# Designing a minibinder for Polynucleobacter YfcL

Target, the YfcL protein: MEVNQLTEELNAWVAGDQDTHILIMSFRDACEQARLPQKYSDVLEGILSRLESSSLFTEESCSFSKKDLAAALSLWLEKAQQASMKN

Starting binder: STPLERKVARTRAQLLEAFSFLMNQIPPRIARKFARELRQYQREVMRLFNQYKRLVKNGAPLAAIEAKLQQVKDAKRAFKLFVVEIQLDN

Folding the sequences together gives this model.
């Protein structure tokens, strides 16, 4: 799993330097290629569904909601990295 | 109602919808296992929300209102992270 690349894309997304749909596809692709247990895909999709629906949020709401979603993705990535290393 | 009071109402609705969304993601076995902790997180968010509502009702300074609202948002984030964690760890 390309954890460093995903972390860089996530940081860029928070900074406004990465497209949301590209970020979503990067996480989906990494999860699929790591062949993680189903629960990882299920949790990831729960987080990503908020990203897709939040593309219309207000400036103030977007900024705070963006940090919430980034925190959730960072936690998911940490757990996914640990799971992929046990293979 | 005032603009701040309308924002309080919108915030309450958004929190309740977020609770429903997060709880619906949790498999029933895991929700039962962590039912007490999940309830405690929701109670903490609502406790802070009620303090925020009270500040608005009492005409507190805007800075105090906004600081309390930030505490509500931080507690909601903590709940969301807990929901992610228990699903992946179990």
């Amino acid at each position: 799993m390309e954890v460093n690349q995903l972390t860089e894309e996530l940081n860029a997304w928070v900074a406004g330097d990465q497209d949301t749909h590209i970020l979503i596809m990067s996480f989906r692709d990494a999860c699929e290629q790591a062949r993680l247990p189903q629960k990882y895909s299920d949790v990831l999709e729960g987080i990503l569904s908020r990203l897709e629906s939040s593309s219309l949020f207000t400036e103030e709401s977007c900024s705070f909601s963006k940090k919430d979603l980034a925190a959730a993705l960072s936690l998911w990535l940490e757990k996914a990295q640990q799971a992929s290393m046990k293979n | 109602s005032t603009p701040l009071e309308r924002k309080v109402a919108r915030t309450r609705a958004q929190l309740l919808e977020a609770f429903s969304f997060l709880m619906n993601q949790i498999p029933p076995r895991i929700a039962r296992k962590f039912a007490r902790e999940l309830r405690q997180y929701q109670r903490e968010v609502m406790r802070l929300f009620n303090q925020y509502k009270r500040l608005v009702k009492n005409g507190a300074p805007l800075a105090a209102i906004e600081a309390k609202l930030q505490q509500v948002k931080d507690a909601k984030r903590a709940f969301k992270l807990f929901v992610v964690e228990i699903q992946l760890d179990n």

All structures and effects on binding described here are computed predictions, not laboratory measurements.

## Design 1

Problem: Does Tyr41Arg + Asn50His weaken the starting binder's hold on YfcL?

Solution: No, predicted binding is stronger, and this design becomes the incumbent, the best so far and the base for further swaps. Both positions lie in binder helix 2 and lack steady target contacts before and after, so contacts do not explain the gain.

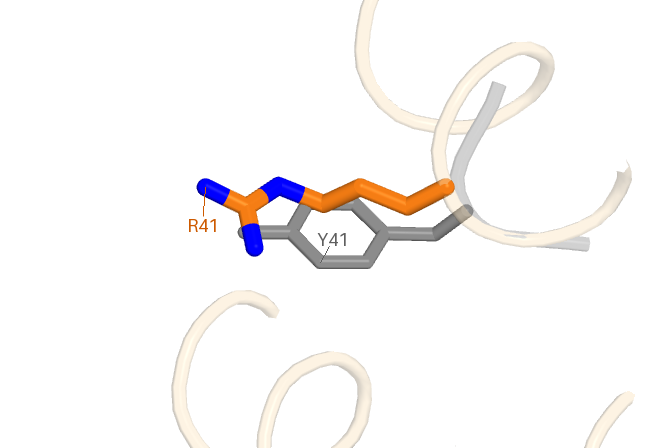
Tyr41Arg, with the old side chain gray and the new orange; target residues, blue in close-ups, are too distant to appear. Only one of the repeated predictions is pictured each time, with dashes for its possible hydrogen bonds; a bond that most other predictions lack is treated as absent in the text.

## Design 2

Problem: Is Gln14Asn + Lys73Gly + Leu81Pro a tighter or looser binder than the incumbent?

Solution: Far looser, by prediction, with no reliable bound arrangement. In the incumbent, Gln14 (helix 1) grazes target Ser61. On helix 3, Lys73 meets target Phe64, and Leu81 covers target Ala71, Ala72 and Leu75. Glycine and proline remove packing surface and probably destabilize that helix.

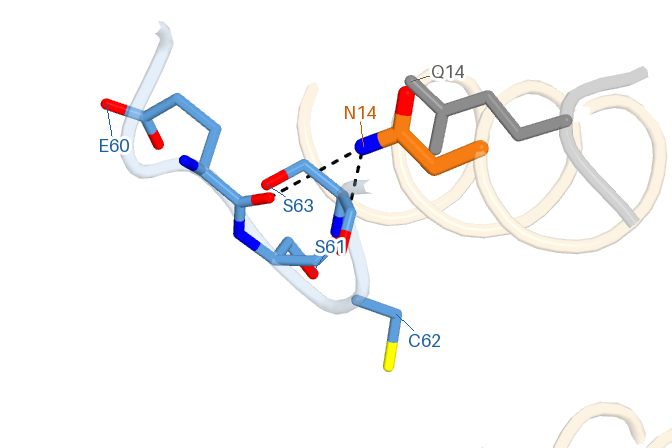
Gln14Asn beside target Glu60, Ser61, Cys62 and Ser63.

## Design 3

Problem: Should Lys76Trp + Leu88Val count as a downgrade?

Solution: Yes, a large predicted downgrade, and no convincing complex emerges. Binder Lys76 only brushes target Asp68, but Leu88, near the end of helix 3, nestles among target Tyr40, Val43, Trp76 and Lys79. Valine may underfill that pocket, though the bulky new tryptophan could also contribute.

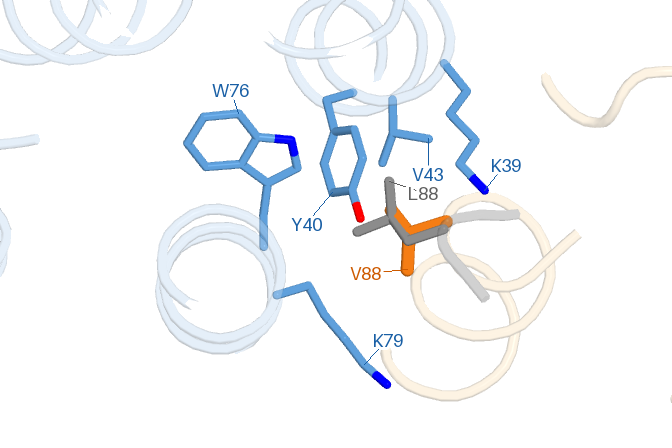
Leu88Val among target Lys39, Tyr40, Val43, Trp76 and Lys79.

## Design 4

Problem: With Lys73Met + Glu85Leu + Leu88Trp, would the binder hold on more firmly?

Solution: No, the modelled hold is much weaker, and the binder's placement becomes uncertain. Binder Lys73 originally meets target Phe64, while Glu85 skims target Leu75 and Lys79. Tryptophan may overfill the pocket that holds binder Leu88, but the three effects cannot be separated.

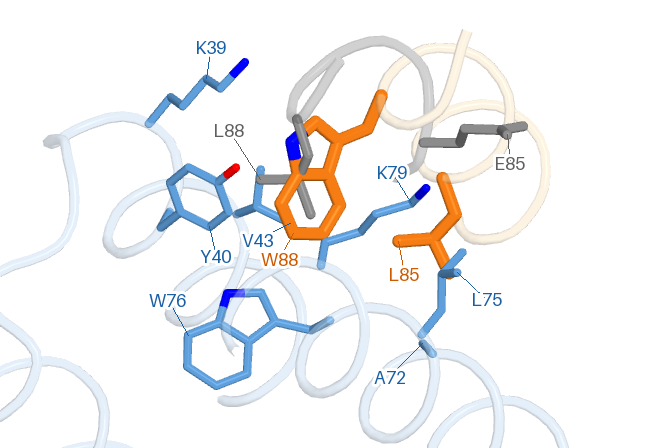
Leu88Trp and Glu85Leu near target Tyr40, Val43, Leu75, Trp76 and Lys79.

## Design 5

Problem: Does Glu85Phe + Gln87Ser + Asn90Asp make a weaker binder?

Solution: Yes, predicted binding is far weaker, with no dependable structure to inspect. Serine may lose binder Gln87's packing against target Val43. Binder Glu85 and the terminal Asn90 touch the target only lightly, yet their replacements could also matter.

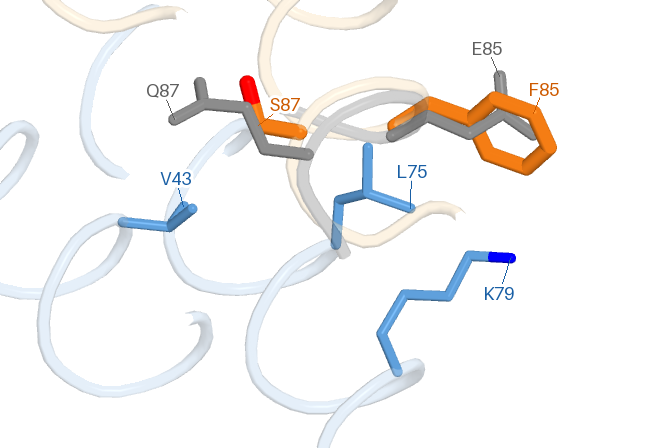
Glu85Phe and Gln87Ser near target Val43, Leu75 and Lys79.

## Design 6

Problem: Relative to the incumbent, is Arg77Phe + Leu81Val + Glu85Arg tighter or looser?

Solution: Much looser in the prediction, which finds no clear docking position. Phenylalanine cannot reproduce binder Arg77's salt bridge to target Asp68. Also on helix 3, valine shortens a hydrophobic contact, and Arg85 might repel target Lys79.

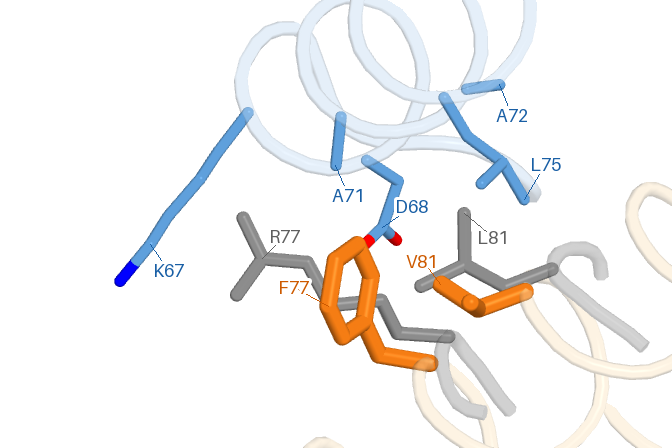
Arg77Phe and Leu81Val facing target Lys67, Asp68, Ala71, Ala72 and Leu75.

## Design 7

Problem: Is Glu17Ala + Leu88Trp a step down from the incumbent?

Solution: Yes, a steep computed drop, leaving the binding geometry unresolved. Alanine removes helix 1's salt bridge to target Arg50. Leu88Trp recurs from design 4, which fits the idea of a crowded pocket without isolating it.

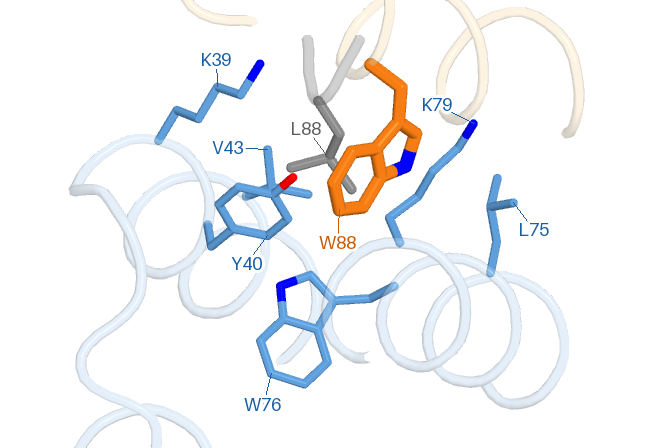
Leu88Trp among target Tyr40, Val43, Leu75, Trp76 and Lys79.

## Design 8

Problem: Would Lys73Pro + Val84Met give a firmer grip?

Solution: No, the expected grip is weaker. Binder Met84 keeps valine's contacts with target Val43 and Leu75 and adds Ile47, Ala72 and Trp76. However, binder Pro73 loses target Phe64, and Leu88 loses target Trp76. Proline may distort helix 3, or methionine may displace its neighbor.

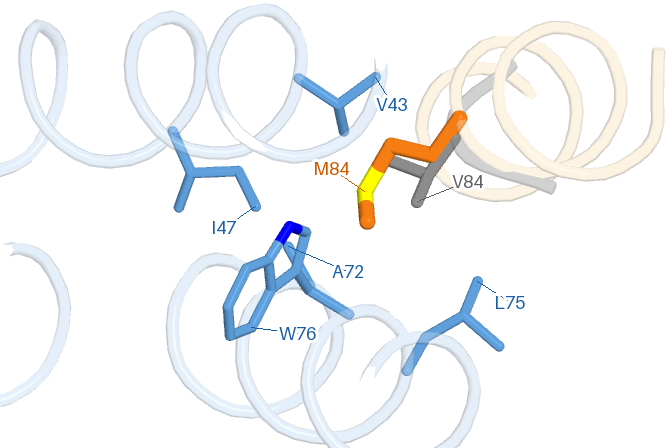
Val84Met against target Val43, Ile47, Ala72, Leu75 and Trp76.

## Design 9

Problem: Does Gln25Tyr + Lys73Val + Lys76Trp weaken binding?

Solution: Yes, greatly, according to the prediction. On binder helix 1, Tyr25 still touches target Gly46 but lacks glutamine's hydrogen bond to its backbone. Binder Val73 shifts to target Ser63, while the new tryptophan takes over target Phe64. This rearrangement may suit the target loop poorly, but no single cause is established.

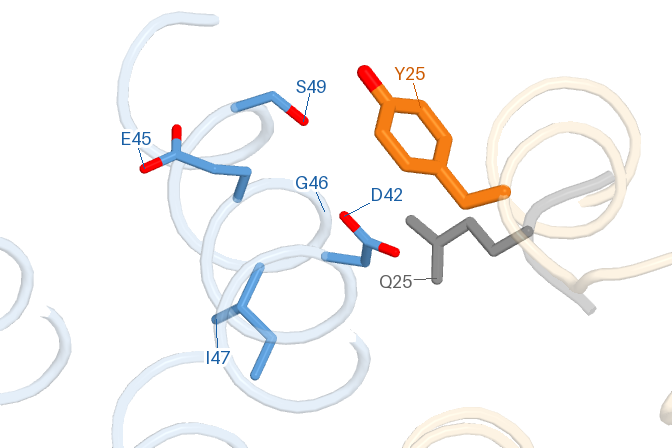
Gln25Tyr near target Asp42, Glu45, Gly46, Ile47 and Ser49.

## Design 10

Problem: Does Lys76Arg + Arg77Tyr + Asp89Leu bind more tightly or more loosely?

Solution: Far more loosely, as modelled, and no trustworthy complex results. Neutral side chains replace two salt-bridge partners: binder Arg77, paired with target Asp68, and binder Asp89, paired with target Lys79. Losing both plausibly hurts.

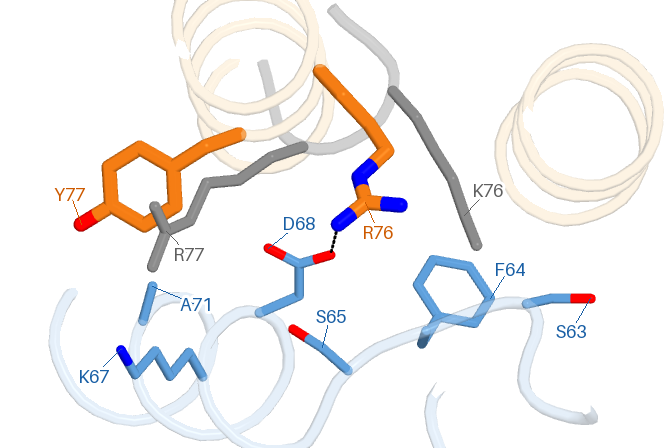
Arg77Tyr and Lys76Arg near target Phe64, Lys67, Asp68 and Ala71.

## Design 11

Problem: Should Gln70Glu + Lys73Leu + Lys80Arg be considered a downgrade?

Solution: No, it is a predicted upgrade, and all three helix 3 swaps enter the incumbent. Binder Leu73 keeps the contact with target Phe64, now through a fully hydrophobic side chain. Arg80 rests against target Ala72, which lysine only grazes, although it approaches the like-charged target Arg50. Position 70 makes no steady contact either way. Better packing may explain the gain.

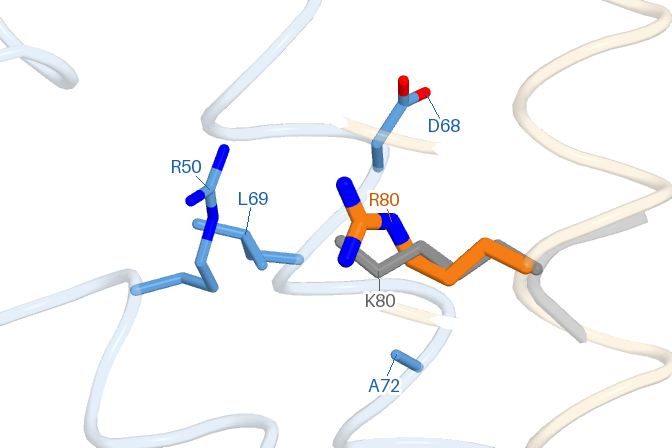
Lys80Arg near target Arg50, Asp68, Leu69 and Ala72.

## Design 12

Problem: With Phe21Tyr + Leu88Val, would the binder hold YfcL more firmly?

Solution: No, less firmly, by prediction. Binder Tyr21 retains packing against target Arg50 and adds hydrogen bonds to target Ser49 and the Gly46 backbone. But binder Val88 no longer reaches target Trp76, and Val84 loses target Val43. Lost hydrophobic packing may outweigh the new bonds.

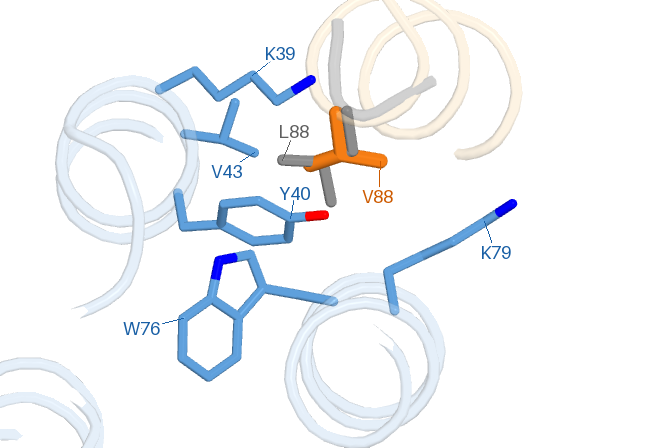
Leu88Val beside target Lys39, Tyr40, Val43, Trp76 and Lys79.

## Design 13

Problem: Does Gln40Glu + His50Tyr make the binder weaker?

Solution: No, computed binding is about the same, so the incumbent stays. Both positions sit on binder helix 2, and neither the old nor the new side chains engage the target steadily.

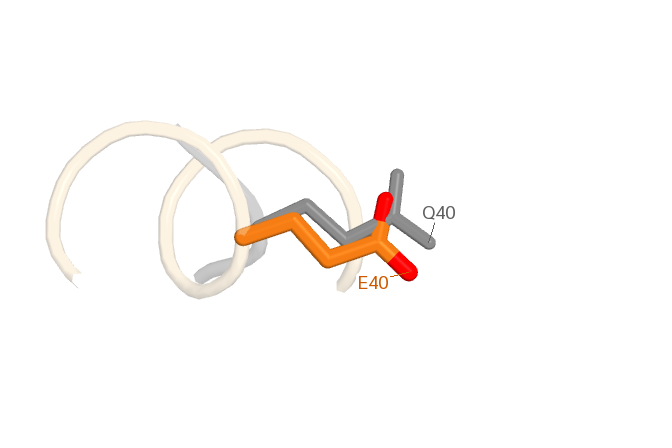
Gln40Glu, with no target residue near enough to draw.

## Design 14

Problem: Is Phe21Asp + Leu73Phe + Leu88Glu tighter or looser than the incumbent?

Solution: Far looser in the model, without a credible bound position. Aspartate removes the ring lying against target Arg50, and phenylalanine adds bulk beside target Phe64. Glutamate brings charge into binder Leu88's largely hydrophobic pocket, where shedding water would probably be costly.

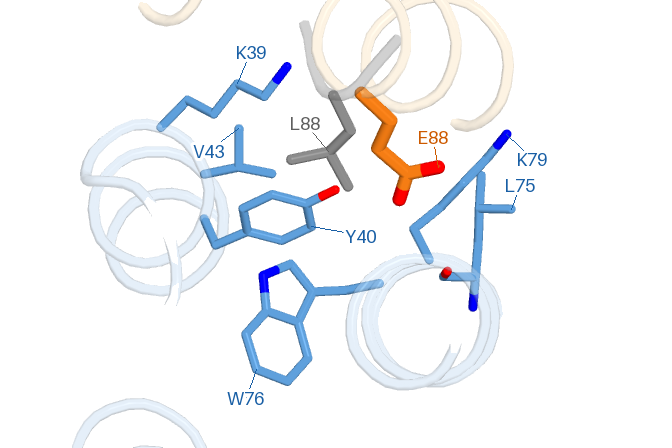
Leu88Glu, overlaid on the incumbent's bound position, among target Tyr40, Val43, Trp76 and Lys79.

## Design 15

Problem: Does Arg77His + Asn90Asp amount to a downgrade?

Solution: Yes, a large predicted one. Binder His77 still lies against target Asp68 and Ala71, but a hydrogen bond replaces the salt bridge. Binder Asp90 gains a backbone hydrogen bond to target Lys39, while binder Gln25 and Arg80 lose target Gly46 and Ala72, respectively. The missing charge pair is a likely cause, though Asn90Asp, shared with design 5, remains suspect.

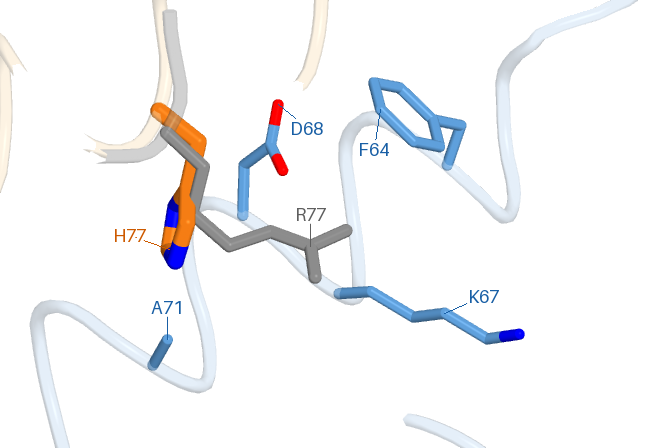
Arg77His near target Phe64, Lys67, Asp68 and Ala71.

## Design 16

Problem: Would Leu22Met + Arg80Val make the hold firmer?

Solution: Yes, the predicted hold is firmer, and both swaps are kept. Binder Leu22 has no steady contact, whereas Met22 reaches target Phe64 from helix 1. Val80 meets the same ring, giving up arginine's contact with target Ala72 and its possible repulsion from target Arg50. Binder Gln14 and Glu17 gain hydrogen bonds to the target loop, while Gln25 loses target Gly46. Enclosing the ring and relieving repulsion may both help.

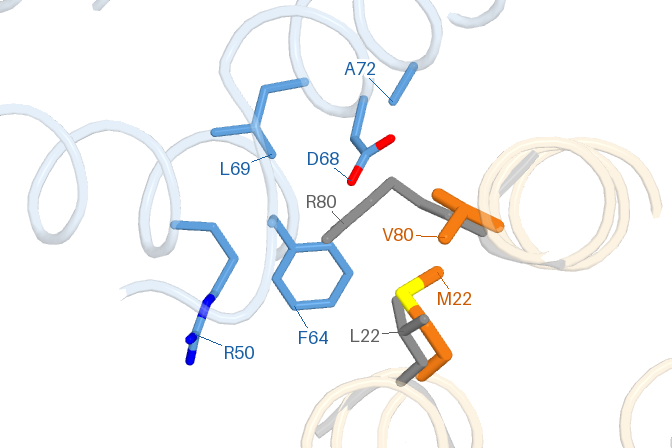
Arg80Val and Leu22Met near target Arg50, Phe64, Asp68 and Ala72.

## The best design

Design 16 is predicted to bind far better than the start. It carries Leu22Met + Tyr41Arg + Asn50His + Gln70Glu + Lys73Leu + Lys80Val.

Its sequence: STPLERKVARTRAQLLEAFSFMMNQIPPRIARKFARELRQRQREVMRLFHQYKRLVKNGAPLAAIEAKLEQVLDAKRAFVLFVVEIQLDN

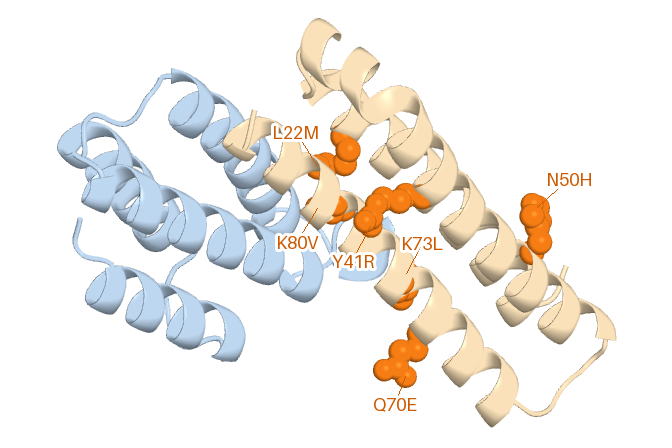
The whole final complex, with the target pale blue, the binder pale orange and side chains changed from the start as orange spheres.

## What YfcL wants from a binder

The predictions favor a hydrophobic face on binder helices 1 and 3. Ala18, Phe21, Met22 and Val80 surround target Phe64. Leu81 and Val84 cover target Leu75, and Gln87 leans on target Val43. Position 88 appears to suit leucine, which fits among target Tyr40, Val43, Trp76 and Lys79.

They also favor complementary charges around that face: binder Glu17 with target Arg50, Lys76 and Arg77 with target Asp68, and Asp89 with target Lys79. Binder Gln14 adds hydrogen bonds to the target loop's backbone.

They disfavor designs with proline in helix 3, tryptophan at 76, broken salt bridges, or smaller, bulkier or charged replacements for Leu88. Because every design combines swaps, these preferences for individual positions remain inferences.